Our target was Immunity protein 22 from *Selenomonas ruminantium*, a small bacterial protein whose sequence may be a single domain of a longer one.

The target sequence: MEKSFVSIWAGNVEDEDSFYAYTRIEFDDDDNYVCAFAKDFQIDQDDIDEDFIEVYWKREKLSPVELLEGCSYYDSLKDEVGKFQDRNKTYNCFVLFYDYEYTGPVCESPSGLSYLGVFEYEK

The site centred on the target's strand from Glu50 to Lys58, with an exposed edge where a binder strand could pair. Beside it lay an acidic stretch, Asp29 to Asp31, and a loop holding Asp46, Asp47 and Asp49. Between the charges sat greasier ground: Ile25, Phe27, Tyr33 and Phe52. The binder was a 63-residue minibinder. Its first helix lay near Glu50, Phe52 and Tyr73, and its third strand, roughly residues 49 to 58, paired with the target's strand.

The starting binder sequence: MDYRRYVFRRIRERLKNDLNIRELRLFLYESKGGRSYVFEIRLRDKDGDSRRFYLRRRLRRSQ

A model of the two together, with the target as the first chain:
């Protein structure tokens, strides 16, 4: 049995192409990772040798548990996410940063993404 | 080595409980120096919803 953590952000981003551009990972001329999402949340991806990020956008706004239904580890995560999410908030997109415990600022980015928390999941 | 085959195996292991995938496309991006890789996986499910995954690796020469 292997347990780990996933850090989750959720948001309301009206334009699908804008959301996927915001979360896309590229390289600069010095082989550094460039990702607008990571920059906004002060995530230094160059200190991480391997990671796995799932991004998900929908036309409708849903609660975090409902959005989670489309994600890879829903069965393992649903109870933990259900305990900590704001019941009145709905979102149309998720960013799941697997095997990563986020410790940065808890603020909404200019793109409309907010950090929801760190959740335990089972691989 | 065939990176596509390797990445498909890794993704299938991560998605083994996701039975709703209809379409999967894989893209490989390499850094200019060849020491970093990003595999982007684009998914379309049977309901028409899309997802993307990034699996990235950086090789360090720390000895």
């Amino acid at each position: 049995m292997e347990k780990s953590f996933v850090s989750i952000w959720a948001g309301n981003v009206e334009d699908e192409d804008s959301f996927y551009a915001y979360t896309r990972i590229e390289f600069d001329d010095d082989d550094n990772y460039v990702c607008a999402f990571a920059k906004d949340f002060q995530i230094d991806q160059d200190d991480i040798d391997e990671d796995f990020i799932e991004v998900y956008w929908k036309r409708e706004k849903l609660s975090p548990v409902e959005l989670l239904e489309g994600c890879s580890y829903y069965d393992s995560l649903k109870d933990e996410v259900g305990k900590f999410q704001d019941r009145n908030k709905t979102y149309n997109c998720f960013v799941l940063f697997y095997d990563y415990e986020y410790t940065g600022p808890v603020c909404e980015s200019p793109s409309g993404l907010s950090y929801l928390g760190v959740f335990e999941y089972e691989k | 080595m065939d990176y596509r085959r390797y990445v498909f195996r890794r993704i299938r292991e991560r998605l083994k409980n996701d039975l709703n995938i209809r379409e999967l496309r894989l893209f490989l991006y390499e850094s200019k120096g060849g020491r970093s890789y990003v595999f982007e996986i684009r998914l379309r499910d049977k309901d028409g919803d899309s997802r993307r995954f990034y699996l990235r690796r950086r090789l360090r020469r720390s000895q």

Everything here, structures and binding outcomes alike, was computed by a model and never measured. Each variant was compared with the baseline, the best design so far.

We began with the Glu30Tyr/Arg58Lys variant. The binder's Glu30 made only marginal contact with Phe27, while Arg58 formed a salt bridge with Asp46, reached the backbone of Asp31, and paired backbone to backbone with Asp49. For this variant, we'd expect binding to be on par with the baseline's, so the baseline stayed. Tyr30 remained marginal. Lys58 kept the strand pairing and hydrogen-bonded to the backbone of Asp46, plausibly because it was still positively charged beside acidic residues.

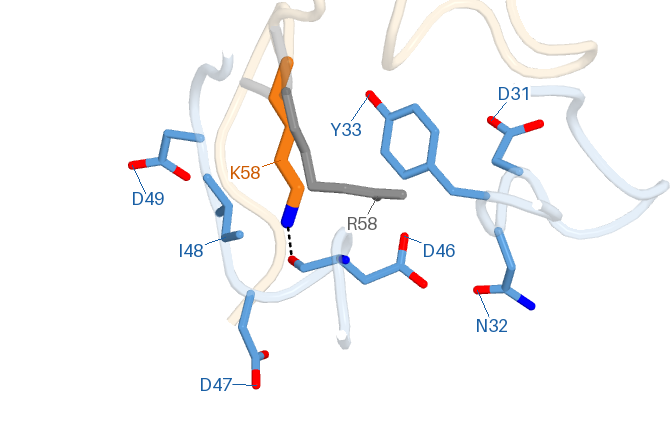
The Arg58Lys mutation, with the old side chain in gray, the new one in orange and target residues including Asp31, Asp46 and Asp49 in blue. Here and below, any dashes link polar atoms that lie close in one sampled model; the text goes by what most predictions agree on, which may be fewer bonds.

Next came Arg52Leu, in the middle of the binder's third strand. Arg52 lay against Tyr20 and Val55 of the target and shared a backbone pairing with Val55. With Arg52Leu applied, binding to the target was presumably reduced, and the baseline stayed. Leu52 kept all of those contacts, but neighbouring Ser50 lost its side-chain hydrogen bonds to Glu16 and Tyr20. The contacts don't show why position 52 should have caused that.

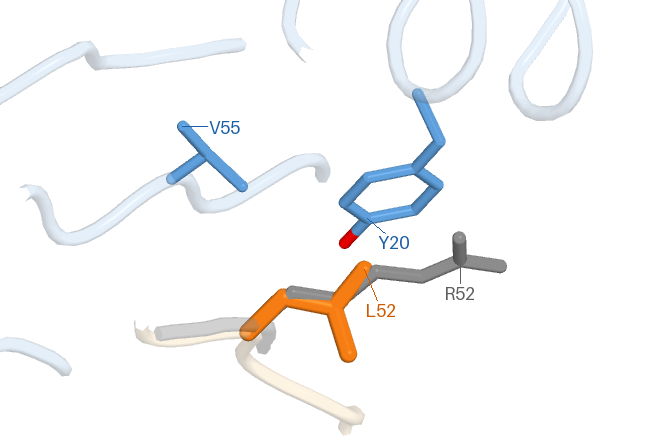
The Arg52Leu mutation beside target residues Tyr20 and Val55.

One residue back, the next variant was Arg51Leu. Arg51 formed a salt bridge with Glu54, touched Tyr56 and Gly70, and hydrogen-bonded to the backbone of Gly70. Following Arg51Leu, this binder was predicted to bind the target about as tightly as the baseline, which we kept. Leu51 still covered Tyr56 but gave up the salt bridge. Meanwhile the binder's Arg14 picked up hydrogen bonds to Tyr56 and to the backbone of Gly70, which may have made up for part of the loss.

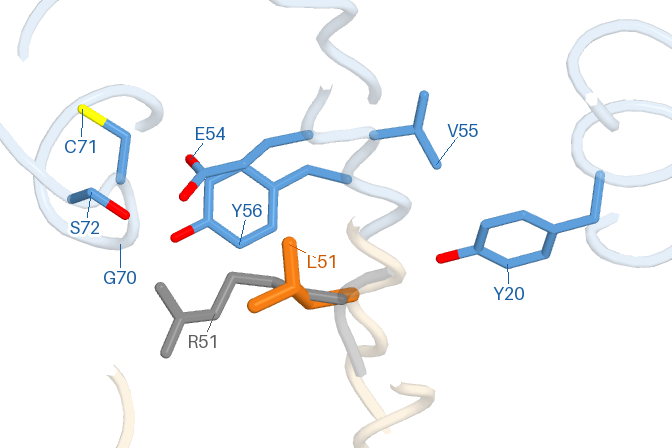
The Arg51Leu mutation near target residues Glu54, Tyr56 and Gly70.

Then Tyr54Asn, on the same strand. Tyr54 rested on Ile25 and paired through its backbone with Ile53. For the Tyr54Asn variant, we'd expect binding to be far weaker than the baseline's, so the baseline was unchanged. The model could not place this binder with any confidence, so there were no new contacts to read. A likely reason is that asparagine, small and polar, cannot cover greasy Ile25 as an aromatic ring can.

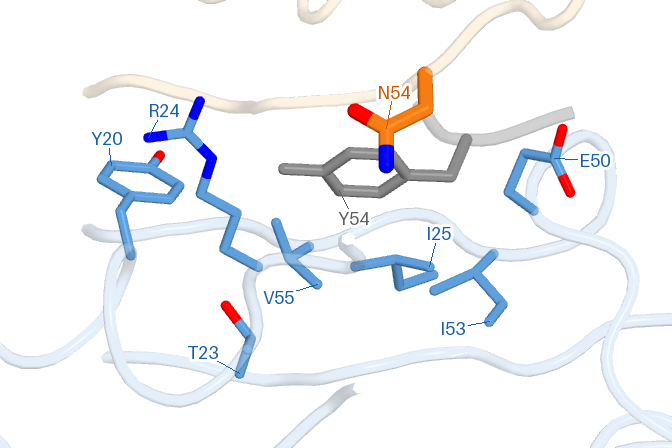
The Tyr54Asn mutation facing target residues Ile25 and Ile53.

The Asp49Asn variant changed the start of that strand, where Asp49 formed a salt bridge with the target's Lys58. With Asp49Asn applied, binding was presumably maintained, and the baseline stayed. Asn49 lost the charge, yet it still lay against Lys58 and hydrogen-bonded to the backbone of Arg59. Those polar contacts may have been enough to offset the missing salt bridge.

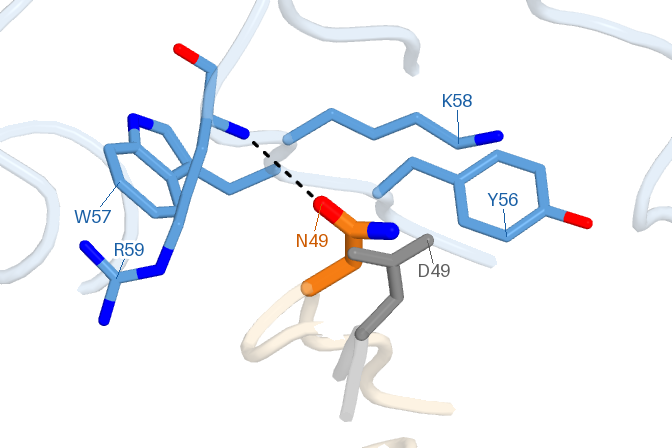
The Asp49Asn mutation near target residues Lys58 and Arg59.

In the Phe53Asn variant, the residue replaced was Phe53, which sat against Phe52 and Glu54 of the target. Following this mutation, the binder was predicted to bind the target far less tightly, and the baseline stood. Again the model gave no dependable placement. Losing an aromatic surface next to the target's Phe52 is the probable cause.

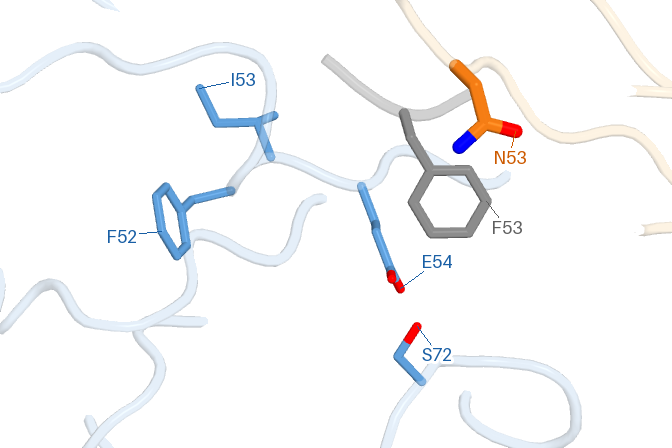
The Phe53Asn mutation beside target residues Phe52 and Glu54.

The same position returned in Phe53Trp/Arg56Leu. Phe53 had the contacts just described. Arg56 was busier: a salt bridge and backbone pairing with Asp51, hydrogen bonds to Tyr33 and to the backbones of Gln45 and Ile48, and packing against Ile25. For this variant, we'd expect binding to be on par with the baseline's, so nothing was carried forward. Trp53 kept its predecessor's contacts and added a hydrogen bond to Glu54. Leu56 dropped the polar contacts but nestled against Ile25, Tyr33 and Ile48. Greasy contact may have stood in for charge there, though the two mutations can't be separated.

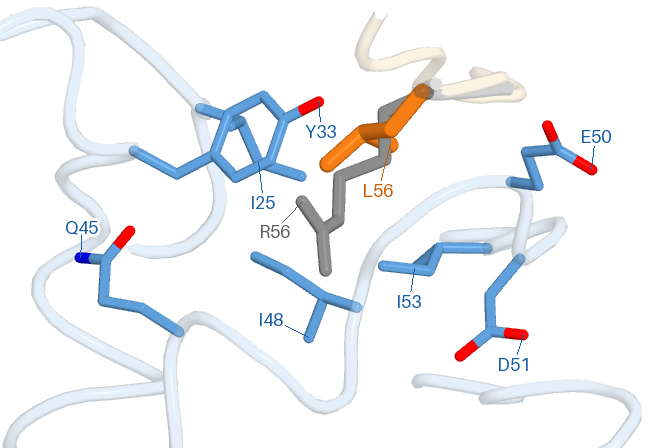
The Arg56Leu mutation among target residues Ile25, Tyr33, Ile48 and Asp51.

Arg14Ile/Asp49Glu took us back to the helix. Arg14 touched Phe52 and Tyr73 and formed a salt bridge with Asp99, but it also sat close to Lys123, a like charge. Asp49 still bridged to Lys58. With both mutations applied, binding was presumably enhanced, and this variant became the new baseline. Ile14 lay against Phe52, while Glu49 bridged to Arg59 instead. The binder's Arg10 took up the salt bridge with Asp99. A nonpolar side chain suits Phe52, which may have helped, but we can't divide the credit.

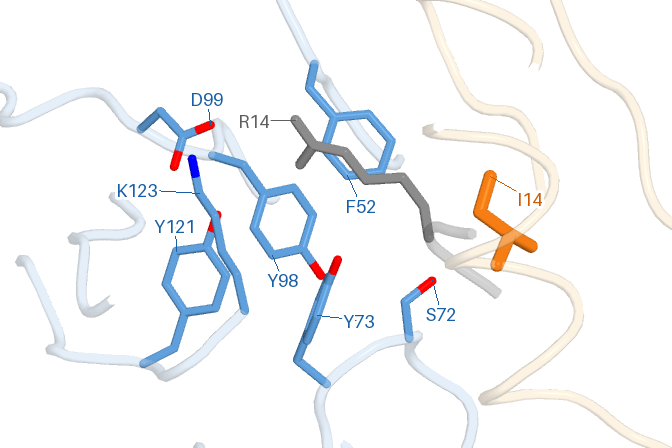
The Arg14Ile mutation near target residues Phe52, Tyr73, Asp99 and Lys123.

On that baseline we tried Tyr29Lys/Ser31His/Ser36Phe/Leu55His. Tyr29 made slight contact with Arg24, Ser31 touched Phe27 and Asp31, Ser36 touched Phe27, and Leu55 sat on Phe52. Following these four mutations, the binder was predicted to bind the target less tightly, so the baseline held. Lys29 gained a salt bridge with Asp31, and His31 a hydrogen bond to that residue's backbone. His55 stayed on Phe52 and hydrogen-bonded to Glu50, but Phe36 found no lasting contact. Arg10 also lost its bridge to Asp99. Those losses may have outweighed the new polar contacts; no single mutation can be blamed.

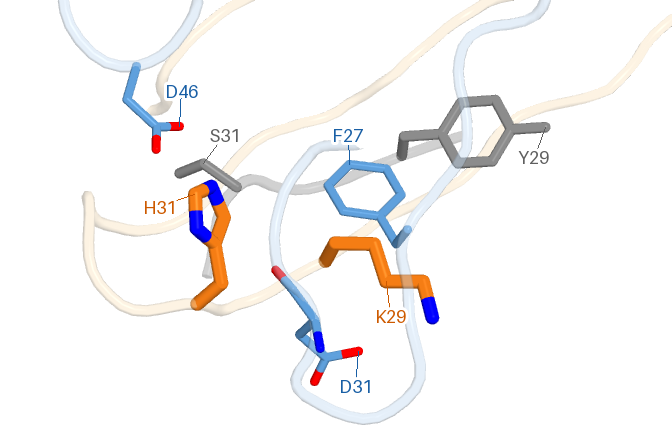
The Ser31His and Tyr29Lys mutations near target residues Phe27 and Asp31, with the old binder laid onto the new pose.

The Ile14Phe variant tested position 14 alone. Ile14 was resting on Phe52. For this variant, we'd expect binding to be weaker than the baseline's, and the baseline stayed. Phe14 actually touched more, reaching both Phe52 and Tyr73, but the binder's Tyr6 lost its hydrogen bond to the backbone of Asp51, and Glu13 lost one to Tyr73. The bulkier ring may have disturbed its neighbours on the helix.

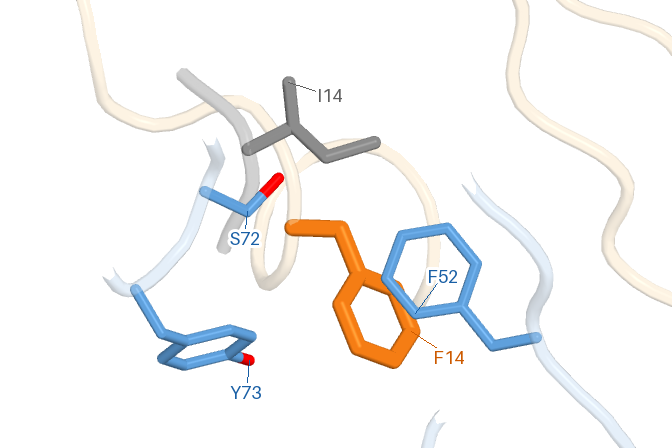
The Ile14Phe mutation beside target residues Phe52 and Tyr73.

Position 54 came round again as Tyr54Trp. Tyr54 now covered Arg24 and Ile25 and kept its backbone pairing with Ile53. With Tyr54Trp applied, binding was presumably enhanced, and the variant became the baseline. Trp54 kept the same contacts, while Arg9 and Arg10 on the helix both gained salt bridges with Glu50. Ser50 lost its hydrogen bonds to Glu16 and Tyr20. A larger aromatic surface over Ile25 is a reasonable explanation.

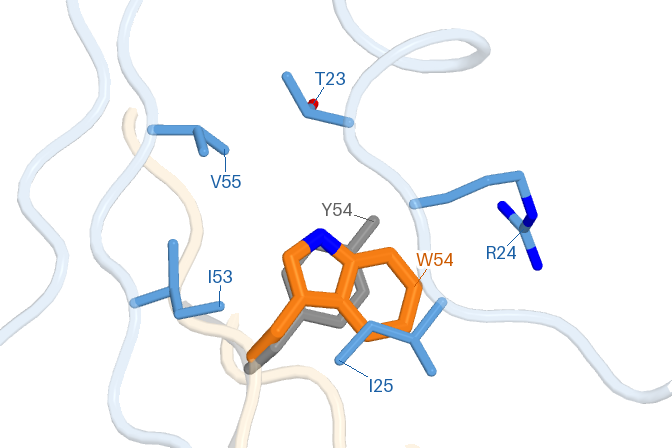
The Tyr54Trp mutation over target residues Arg24, Ile25 and Ile53.

Next was Glu13Pro/Tyr29Glu/Gly33Arg/Arg56Tyr. Glu13 and Tyr29 were both peripheral. Gly33 offered a backbone hydrogen bond to Asp31. Arg56 bridged to Asp51, paired with its backbone, and hydrogen-bonded to the backbones of Gln45 and Ile48. Following these mutations, the binder was predicted to bind the target more tightly, and it became the baseline. Pro13 stayed peripheral and Glu29 settled on Phe27. Arg33 kept the backbone bond and added a salt bridge with Asp31, while Tyr56 gave up its predecessor's salt bridge but covered Ile25, Phe27 and Tyr33. Positive charge beside Asp31 probably helped, though the four mutations came together.

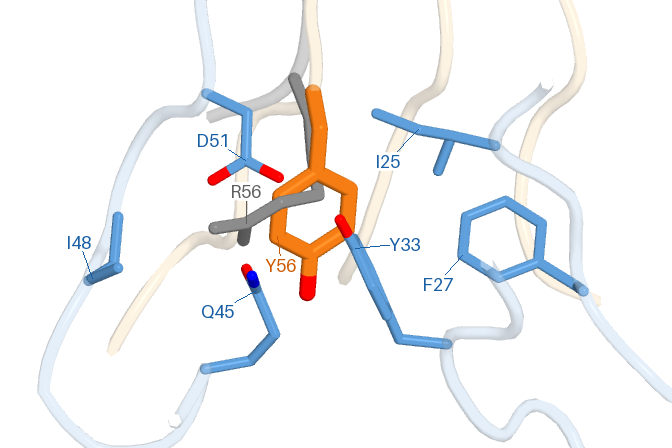
The Arg56Tyr mutation among target residues Ile25, Phe27, Tyr33 and Asp51.

Then Ile11Leu/Glu29Val/Arg33Val/Arg52Gln. Ile11 sat on Phe52, Glu29 on Phe27, Arg33 was bridged to Asp31, and Arg52 lay on Tyr20 while pairing with Val55. For this variant, we'd expect binding to be far weaker than the baseline's, so the baseline stayed. Gln52 kept its predecessor's contacts and Val29 still touched Phe27, but Leu11 and Val33 had no stable contact with the target. Losing the charge opposite Asp31 is one plausible cause among four.

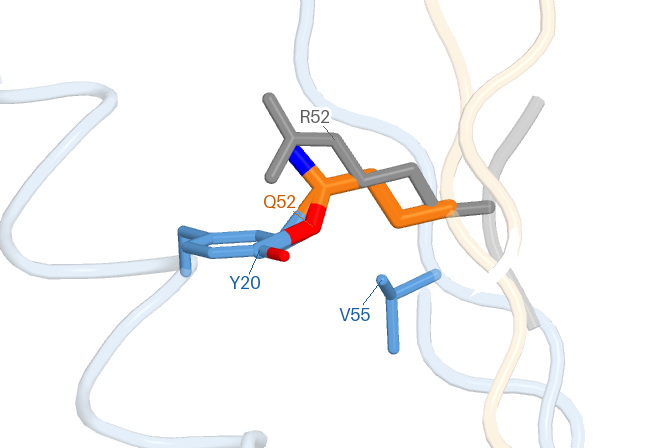
The Arg52Gln mutation beside target residues Tyr20 and Val55.

The Arg10Gln/Arg33Lys/Arg52Lys/Arg58Lys variant changed four arginines. Arg10 bridged to Glu50 and Asp99, Arg33 to Asp31 and Arg58 to Asp49, while Arg52 lay on Tyr20. With these applied, binding was presumably reduced by a large margin, and the baseline stood. The model settled on no trustworthy placement, so the contacts can't say which change mattered. Only Arg10Gln removed a charge, which makes it a suspect, no more.

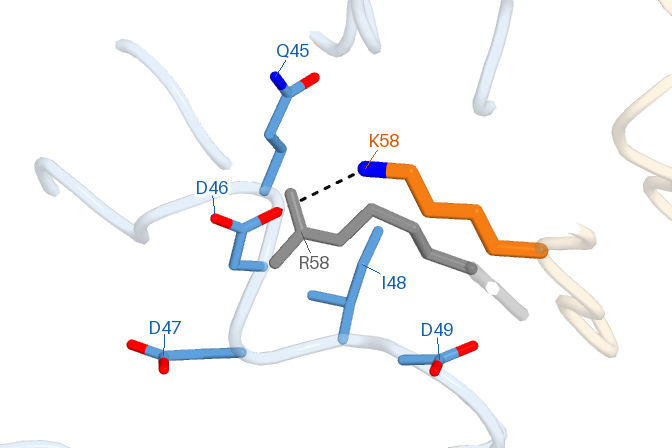
The Arg58Lys mutation near target residues Gln45, Asp46, Ile48 and Asp49.

Leu55Phe was a single mutation. Leu55 sat on Glu50 and Phe52. Following it, the binder was predicted to bind the target far less tightly, and the baseline stayed. Phe55 touched the same two residues, but neighbouring Trp54 lost its hydrogen bonds to Thr23. The larger ring may simply have been too big for the space.

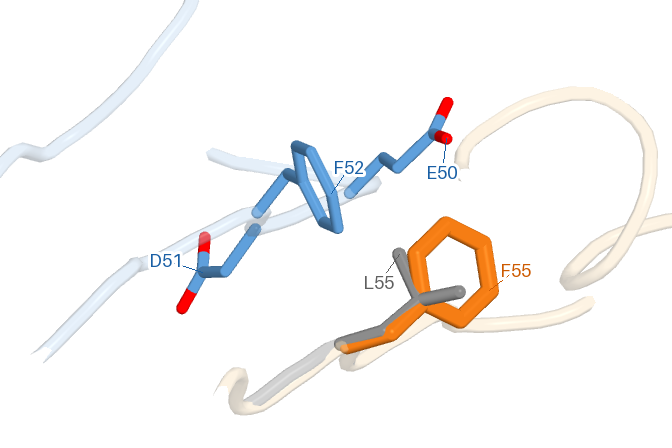
The Leu55Phe mutation near target residues Glu50 and Phe52.

The last variant was Ile11Val/Tyr37Leu/Glu49Ser/Tyr56Lys. Ile11 sat on Phe52, Tyr37 was peripheral, Glu49 hydrogen-bonded to the target's Tyr56, and the binder's own Tyr56 covered Ile25, Phe27 and Tyr33. For this variant, we'd expect binding to be far weaker than the baseline's. Lys56 did bridge to Asp51, but the whole binder shifted, Val11 and Leu37 held no steady contact, and Ile14 came off Phe52. Lost greasy contact is the likely theme, with no single culprit.

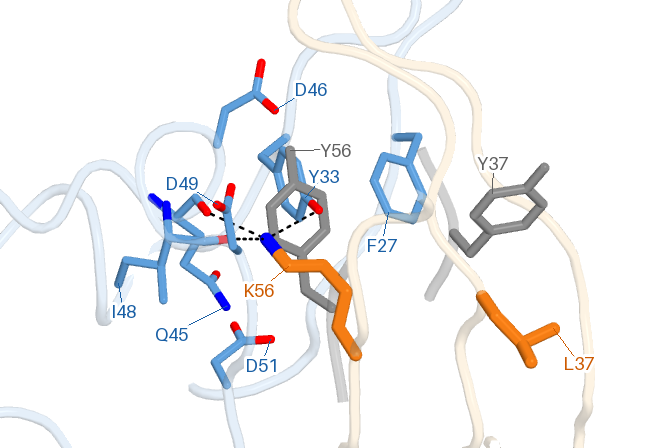
The Tyr56Lys and Tyr37Leu mutations near target residues Phe27, Tyr33 and Asp51.

So the best design overall was the Glu13Pro/Tyr29Glu/Gly33Arg/Arg56Tyr variant, which also carried Arg14Ile, Asp49Glu and Tyr54Trp. Its predicted binding was far stronger than the starting design's.

The final binder sequence: MDYRRYVFRRIRPILKNDLNIRELRLFLEESKRGRSYVFEIRLRDKDGESRRFWLYRRLRRSQ

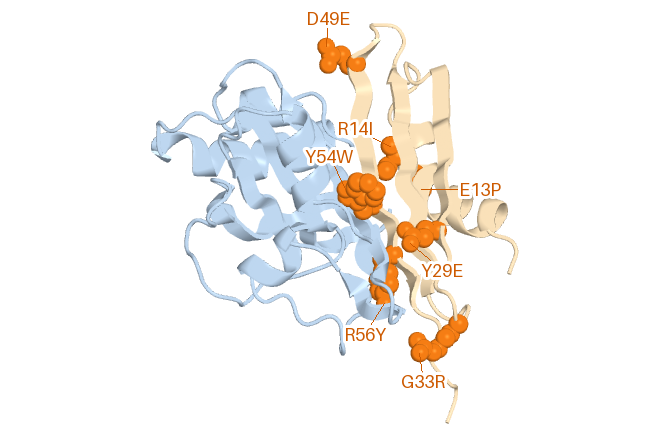
The whole final complex, with the target in pale blue, the binder in pale orange and the side chains that differ from the start as orange spheres.

What, then, does this target want from a binder? The predictions favor a third strand that pairs with the target's edge and carries greasy side chains. Position 54 needs a large aromatic over Ile25, with tryptophan ahead of tyrosine and asparagine a poor choice. Position 53 needs an aromatic beside Phe52, and position 55 favors leucine over phenylalanine. Position 56 accepts greasy side chains, and tyrosine looked good there, though only in company. Arginine is the safer choice at 52, since leucine cost binding. Positions 49 and 51 are more forgiving.

On the helix, isoleucine at 14 suits Phe52 better than phenylalanine does, and isoleucine at 11 seems worth keeping. Arg10 serves Glu50 and Asp99. In the loop, arginine at 33 answers Asp31, though its value was never isolated. Above all, avoid small polar residues where the strand meets Ile25 and Phe52, and don't assume that a bigger side chain, or one more contact, means a better binder.